An antibody Fv against a GYD family protein

The antibody covers a largely helical surface of its target, a GYD family protein. Alanines and phenylalanines form a nonpolar patch, bordered by charged side chains, a short loop and the amino terminus.

Target sequence: MAKYVVLLNWTEQGVRNVKDTVKRAAAARHAFEAFGVRMTDISWTLGQYDVVATLEAPDDEAATRAGLALGMQGNVRSTTLRAFTEKEMSAIISSLP

Starting antibody: VH: QVQLVQSGAEVKKPGESVKVSCKASGYTFTSHNIHWVRQAPGQGLEWMGWIFPYDGKTQYNEKFKGRVTITADKSTSTAYMELSSLRSEDTAVYYCARVALFFDYWGQGTTVTVSS VL: DIQMTQSPSSLSASVGDRVTITCKASQNIFGYVAWYQQKPGKAPKLLISSFNPLQSGVPSRFSGSGSGTDFTLTISSLQPEDFATYFCQQLASKTLTFGQGTKVEIK

The two are predicted to dock like this:
């Protein structure tokens, strides 16, 4: 499973309907699990971003489907970072000349 | 050419168990959940549960909790659904389906008849 | 669990008719809905989802709309191959549920 960090901002629609945010995040998590993407963490954040979530997915295609599915609902815009665990990064460093 | 091929029809008596297989081909088996859905004669569709073959995680419909077990064998790219303590109400066609976002490929169905 | 109530349960229509099928969820499902077509003796086939408006090989006469709790499948000009049973489905909860189905019959 690959790890992803998703940085989210409300759209106008998303902030107008912000009272739904916890419920619509739960609906997203259930939908993602049904197609093999796990939301392992979610936080509503102060500052530059409104929500930060961590996903685990079998590949980039699955992670992309989750991001598109979320964006198509019109409540958030996302920036997705492919994240490397300490173990993964150690393996990458070991392969350097 | 994604394909899901299910095992053949079964006739069972009340109290017995049935195990239906679903062999997947044409994609990376571990990258998509397999769901099981049943349909009683003349009735609608009823979701039973899913398995994620990558790590074997499952989720079950609470209606069947305790009676349904979904498993996967990565070496044969095959998912299984076992339903125990069969009742006449369990007479149905049982489908497996792959999910990318929704149920995009389905098996041909397996008829299970439960009668005395 | 989220209940999905379809209407009508059946309808009769002629080739060329505009057909509308509705599905009501018992609570807000935030657009996590799909529509399936099933012909007798066959597995269901995905037609439309909120994430993928048309499946490959699905005619453009099929369209989906709706939000919140109310969703609609429309067939703009019914064709002979469209006589089938249609199901809606939600993915917004741990237990996935389908509507009870709508049978579309030739008049």
């Amino acid at each position: 499973m690959a790890k992803y960090v998703v940085l989210l901002n409300w759209t106008e629609q998303g902030v107008r309907n912000v009272k739904d945010t916890v419920k619509r995040a739960a609906a997203a998590r259930h939908a993602f699990e049904a197609f093999g993407v796990r939301m392992t963490d979610i936080s509503w954040t102060l500052g530059q971003y409104d929500v930060v979530a961590t996903l685990e997915a079998p590949d980039d295609e699955a992670a992309t489907r989750a991001g598109l599915a979320l964006g198509m609902q019109g409540n958030v815009r996302s920036t997705t970072l492919r994240a490397f665990t300490e173990k993964e990064m150690s393996a990458i460093i070991s392969s350097l000349p | 050419q994604v394909q899901l091929v299910q095992s053949g029809a079964e006739v069972k008596k009340p109290g017995e168990s049935v195990k239906v297989s679903c062999k997947a081909s044409g994609y990376t088996f571990t990258s998509h959940n397999i769901h099981w859905v049943r349909q009683a004669p003349g009735q609608g569709l009823e979701w039973m549960g899913w398995i994620f073959p990558y790590d074997g995680k499952t989720q079950y419909n609470e209606k069947f909790k305790g009676r349904v077990t979904i498993t996967a064998d990565k070496s044969t790219s095959t998912a299984y659904m076992e339903l125990s303590s069969l009742r006449s109400e369990d007479t149905a066609v049982y489908y497996c389906a792959r999910v990318a976002l929704f149920f995009d490929y389905w098996g041909q169905g397996t008829t299970v008849t439960v009668s005395s | 669990d989220i209940q999905m109530t379809q209407s009508p349960s059946s309808l009769s229509a002629s080739v060329g008719d505009r057909v509308t099928i509705t599905c009501k969820a018992s609570q807000n499902i935030f657009g996590y809905v799909a529509w399936y077509q099933q012909k007798p003796g066959k597995a269901p086939k995905l037609l439309i989802s909120s994430f993928n408006p048309l499946q490959s090989g699905v005619p453009s006469r099929f369209s989906g709309s709706g939000s919140g709790t109310d969703f609609t499948l429309t067939i703009s000009s019914l064709q002979p191959e469209d006589f089938a049973t249609y199901f809606c489905q939600q993915l917004a909860s741990k237990t996935l549920t389908f509507g009870q189905g709508t049978k579309v019959e030739i008049k």

All structures and binding effects here come from computation, not measurement. Residues are numbered sequentially along each chain rather than by an antibody scheme.

The first trial changes light-chain leucine 91 to threonine. The leucine touches target Ala31 and Ala34 and shares a backbone hydrogen bond with Ala31. Predicted binding holds steady, and the starting design stays. Threonine loses Ala34 but keeps both interactions with Ala31, which may be enough.

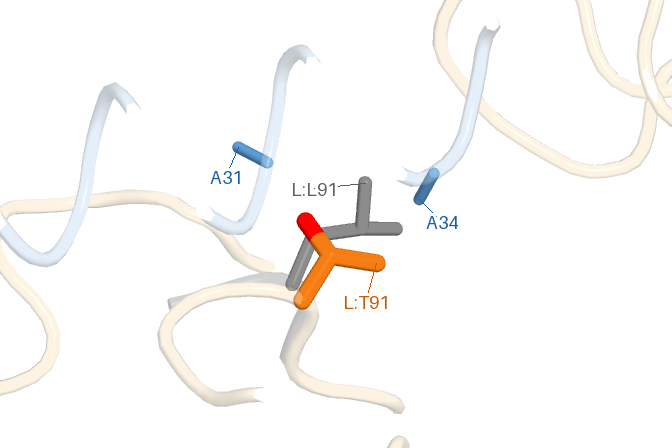
Light-chain leucine 91 (gray) to threonine (orange), with target Ala31 and Ala34 (blue). In every panel, a dashed line is a polar contact in that particular model; the text goes by what most predictions agree on, which may be fewer bonds.

Consider light-chain tyrosine 32 to tryptophan, where the tyrosine lies against target Ala27, Ala28 and Ala31. This mutation improves modelled binding and is carried forward. Tryptophan keeps those contacts and adds target Phe32, Phe35, Ala69 and Gln73. The small alanines probably leave room for its broader ring to bury more nonpolar surface. Elsewhere, heavy-chain His32 gains a hydrogen bond to target Arg65.

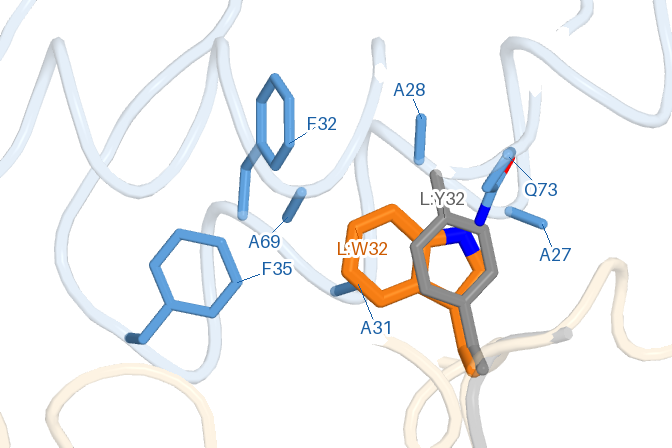
Light-chain tyrosine 32 to tryptophan, with target Ala27, Ala28, Ala31, Phe32, Phe35, Ala69 and Gln73.

The next trial pairs heavy-chain lysine 57 to arginine with heavy-chain alanine 100 to proline. The lysine forms a salt bridge with target Glu33 near Arg38, and the alanine meets target Arg65. The calculation suggests unchanged binding, and neither mutation is kept. Proline preserves the alanine's contacts, but the salt bridge disappears, as does another between heavy-chain Asp55 and target Arg38. These charge pairs may contribute little.

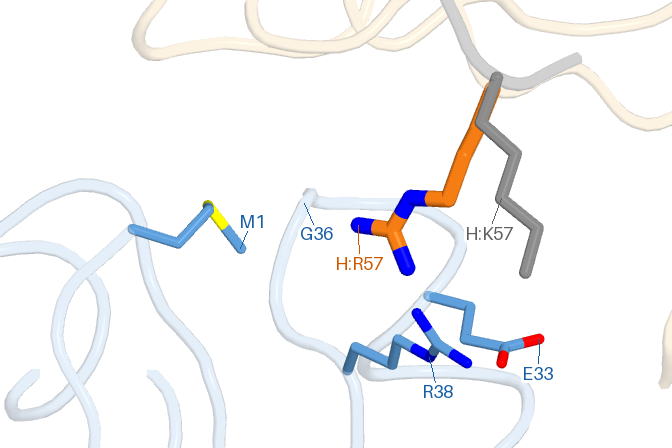
Heavy-chain lysine 57 to arginine, with target Glu33 and Arg38.

Heavy-chain tyrosine 54 to methionine comes with light-chain leucine 96 to methionine. The tyrosine touches target Met1 and hydrogen bonds to its backbone, while the leucine grazes target Ala34. If both are applied, binding is expected to stay flat, so they are set aside. Heavy-chain Met54 contacts target Met1 and Pro58, and light-chain Met96 settles against target Ala34. Nonpolar contact perhaps offsets the lost hydrogen bond.

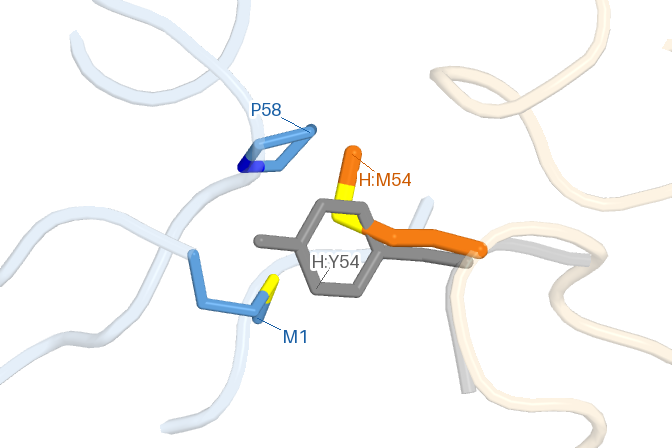
Heavy-chain tyrosine 54 to methionine, with target Met1 and Pro58.

A heavy-chain trial combines threonine 30 to tyrosine with asparagine 33 to tryptophan. The threonine skims target Pro58; the asparagine hydrogen bonds to the backbone of target Glu33 and Ala34 and touches Ala34 and Phe35. Computed binding stays level, and the pair is left behind. Tyrosine finds no stable partner, while tryptophan covers target Met1, Glu33, Gly36 and Arg38, apparently an even trade for the hydrogen bonds.

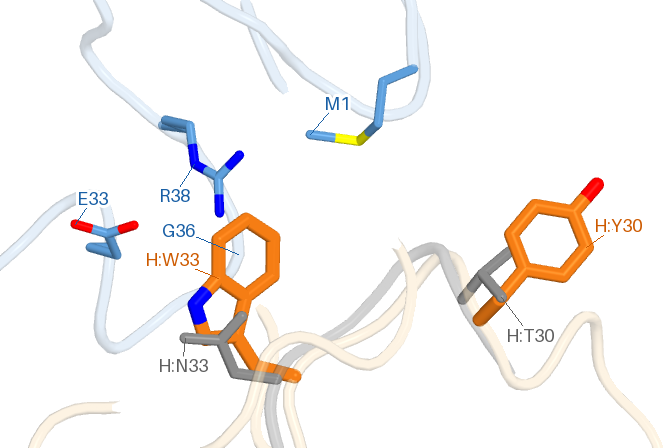
Heavy-chain asparagine 33 to tryptophan and threonine 30 to tyrosine, with target Met1, Glu33, Gly36 and Arg38, the earlier binder overlaid on the new pose.

Take light-chain phenylalanine 30 to tyrosine with light-chain serine 93 to asparagine. The phenylalanine rests on target Asp20, Lys23, Arg24 and Ala27, and the serine brushes target His30. The mutations leave predicted binding much as it is and are not adopted. Both new residues repeat the old contacts, suggesting that either ring suits this stretch of helix.

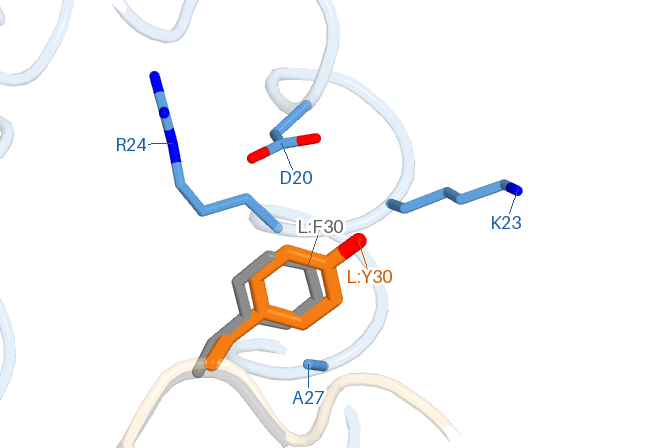
Light-chain phenylalanine 30 to tyrosine, with target Asp20, Lys23, Arg24 and Ala27.

Light-chain phenylalanine 30 to aspartate replaces the same ring, alongside heavy-chain histidine 32 to glutamate, which replaces a hydrogen-bond partner of target Arg65. Modelling points to poorer binding, and both are discarded. Aspartate only grazes the target, and glutamate has no steady contact. Losing the ring's broad cover is a plausible cause, but the two effects cannot be separated.

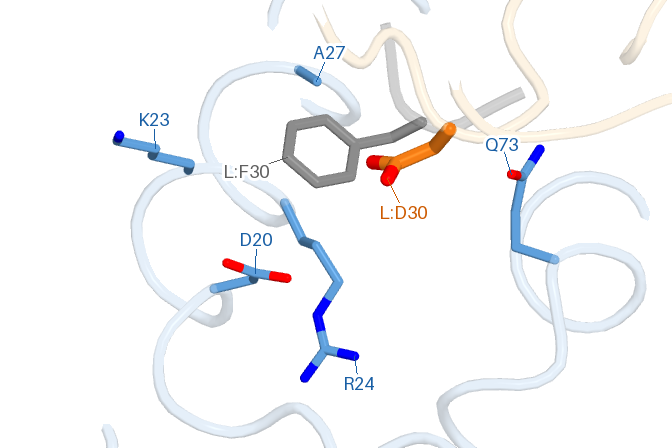
Light-chain phenylalanine 30 to aspartate, with target Asp20, Lys23, Arg24, Ala27 and Gln73.

In the heavy chain, tryptophan 50 to leucine accompanies phenylalanine 52 to isoleucine. The tryptophan contacts target Glu33 and Ala34, and the phenylalanine target Met1, Gly36 and Pro58. With both in place, expected binding stays flat, and the best design so far stands. The smaller residues hardly reach the target, so these two rings seem dispensable.

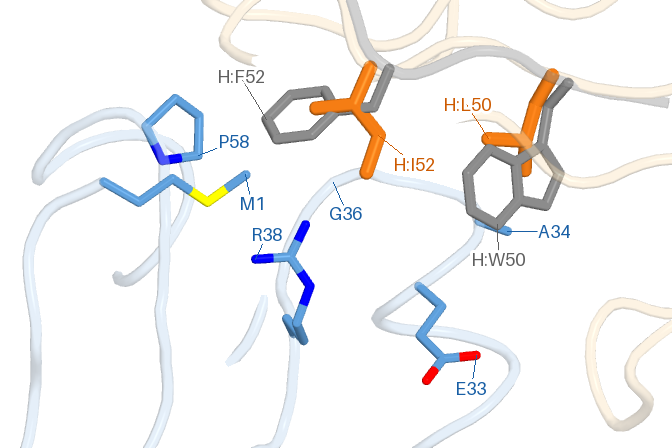
Heavy-chain phenylalanine 52 to isoleucine and tryptophan 50 to leucine, with target Met1, Glu33, Ala34, Gly36, Arg38 and Pro58.

Light-chain leucine 91 to isoleucine alters a residue that now touches target Phe35 as well as Ala31 and Ala34. Predicted binding improves, and the mutation joins light-chain Trp32. Isoleucine keeps the backbone bond and the contacts with target Ala31 and Phe35, while light-chain Leu96 takes over at target Ala34. Threonine branches similarly but gives no gain in the starting design, so shape and nonpolar bulk may matter together, as may the presence of Trp32.

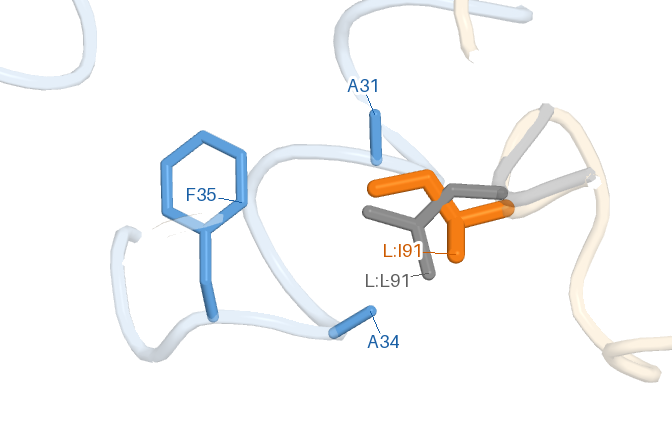
Light-chain leucine 91 to isoleucine, with target Ala31, Ala34 and Phe35.

The following trial makes heavy-chain histidine 32 to phenylalanine and leucine 101 to glutamine. The histidine hydrogen bonds to target Arg65, and the leucine lies against target Phe35, Arg65 and Ala69. Modelled binding holds steady, and neither is retained. Phenylalanine leans on Arg65, glutamine bonds to that residue's backbone, and heavy-chain Ser31 bonds to target Asp59. These gains may balance the leucine's lost contacts.

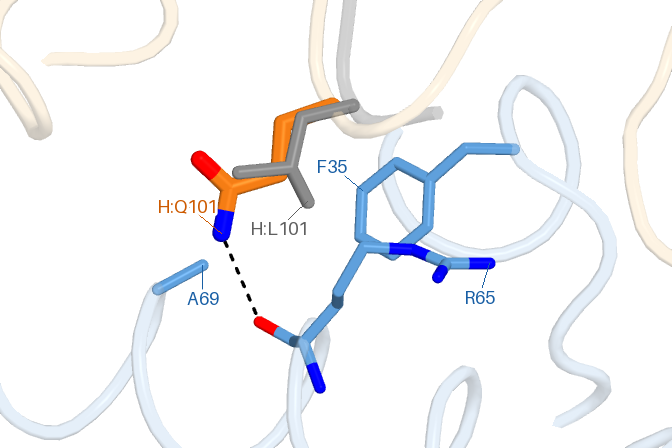
Heavy-chain leucine 101 to glutamine, with target Phe35, Arg65 and Ala69.

Consider heavy-chain histidine 32 to phenylalanine again, now with heavy-chain lysine 57 to arginine. The histidine bonds to target Arg65, and the lysine sits near target Arg38. This pair leaves computed binding alone and is not kept. Phenylalanine again rests on Arg65, while arginine presses against the like-charged Arg38, which loses its salt bridge to heavy-chain Asp55. Neither lost polar interaction appears essential.

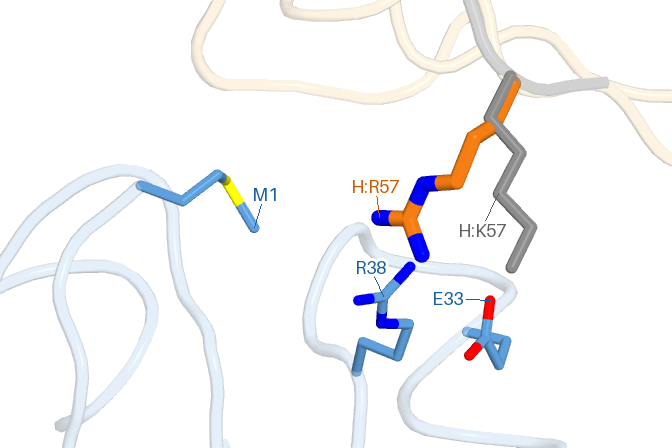
Heavy-chain lysine 57 to arginine, with target Met1, Glu33 and Arg38.

Light-chain leucine 96 to arginine replaces a side chain resting on target Ala34. The calculation indicates far poorer binding, and the leucine stays. Arginine hydrogen bonds to the backbone of target His30, but light-chain Trp32 and Ile91 both lose contact with target Phe35. Since methionine is tolerated here, the likely problem is a bulky charged group disturbing the nonpolar centre.

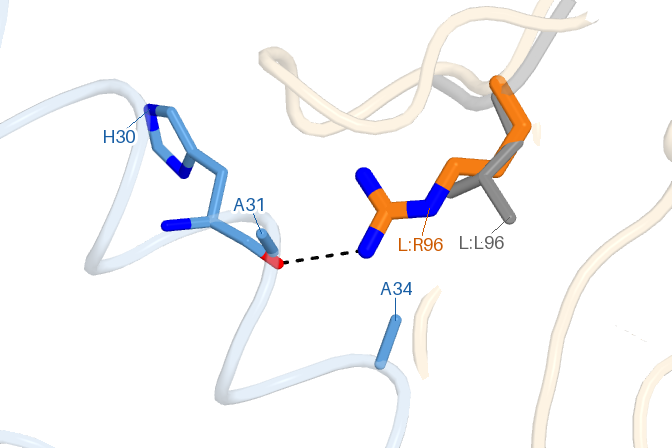
Light-chain leucine 96 to arginine, with target His30, Ala31 and Ala34.

Heavy-chain asparagine 33 to aspartate changes a residue hydrogen bonded to the backbone of target Glu33 and Ala34. If it is applied, predicted binding goes down, so the asparagine remains. Aspartate touches target Ala34 and Phe35 and bonds to the Gly36 backbone, while light-chain Trp32 loses target Phe35. The earlier tryptophan variant gives up the same hydrogen bonds without net cost, so negative charge near backbone carbonyls and target Glu33 is the likelier cause.

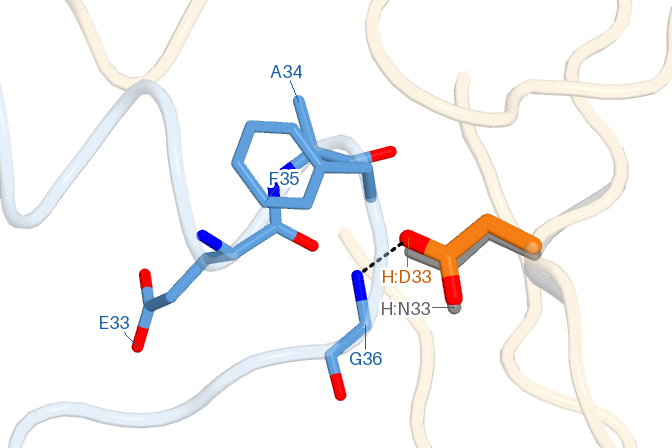
Heavy-chain asparagine 33 to aspartate, with target Glu33, Ala34, Phe35 and Gly36.

Heavy-chain serine 31 to lysine is tried with heavy-chain aspartate 55 to asparagine. The serine skims target Pro58 and Asp59, and the aspartate pairs with target Arg38. Modelled binding holds, and neither mutation goes forward. Lysine contacts both loop residues and forms a salt bridge with Asp59, while asparagine has no lasting partner. One salt bridge may simply replace another.

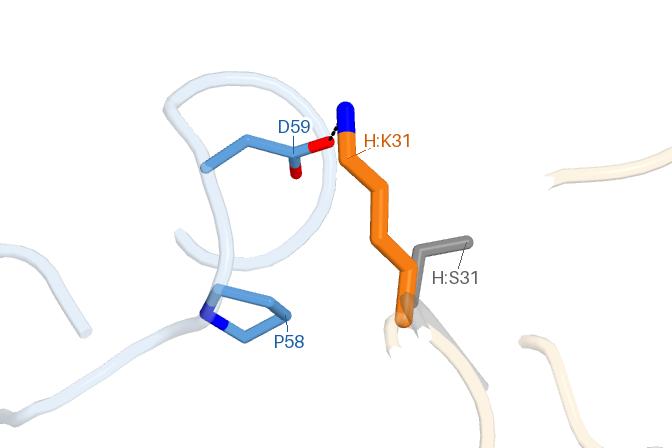
Heavy-chain serine 31 to lysine, with target Pro58 and Asp59.

Another heavy-chain trial combines phenylalanine 52 to leucine with tyrosine 54 to leucine. The phenylalanine touches target Met1 and Pro58, and the tyrosine touches Met1 and bonds to its backbone. Computed binding rises, and both are kept. Both leucines meet Met1, Leu54 takes over Pro58, and heavy-chain Lys57 gains contact with target Arg38. Compact side chains may fit this corner better, though the contacts do not clearly explain the gain and neither mutation can be credited alone.

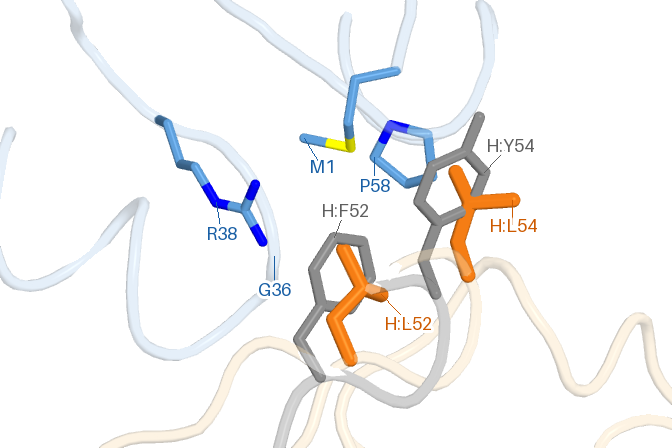
Heavy-chain phenylalanine 52 to leucine and tyrosine 54 to leucine, with target Met1, Gly36, Arg38 and Pro58.

The best design overall carries light-chain Trp32 and Ile91 with heavy-chain Leu52 and Leu54. It is predicted to bind far better than the start, and its interface is modelled with confidence.

Final antibody: VH: QVQLVQSGAEVKKPGESVKVSCKASGYTFTSHNIHWVRQAPGQGLEWMGWILPLDGKTQYNEKFKGRVTITADKSTSTAYMELSSLRSEDTAVYYCARVALFFDYWGQGTTVTVSS VL: DIQMTQSPSSLSASVGDRVTITCKASQNIFGWVAWYQQKPGKAPKLLISSFNPLQSGVPSRFSGSGSGTDFTLTISSLQPEDFATYFCQQIASKTLTFGQGTKVEIK

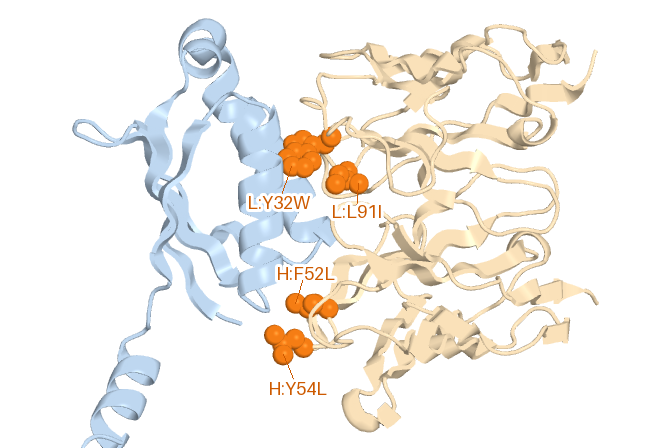
The final complex, with the target pale blue, the binder pale orange and the mutated side chains as orange spheres.

The predictions favor close nonpolar cover of the target around Ala31, Ala34 and Phe35. In the light chain this means a broad tryptophan ring at 32, isoleucine at 91, an uncharged leucine or methionine at 96, and probably an aromatic ring at 30. In the heavy chain they favor leucines together at 52 and 54, beside target Met1 and Pro58, and a neutral residue at 33. Rearranging the surrounding salt bridges brings no predicted gain. The changes to avoid all introduce charge: aspartate at heavy-chain 33, the combination of light-chain Asp30 and heavy-chain Glu32, and above all arginine at light-chain 96.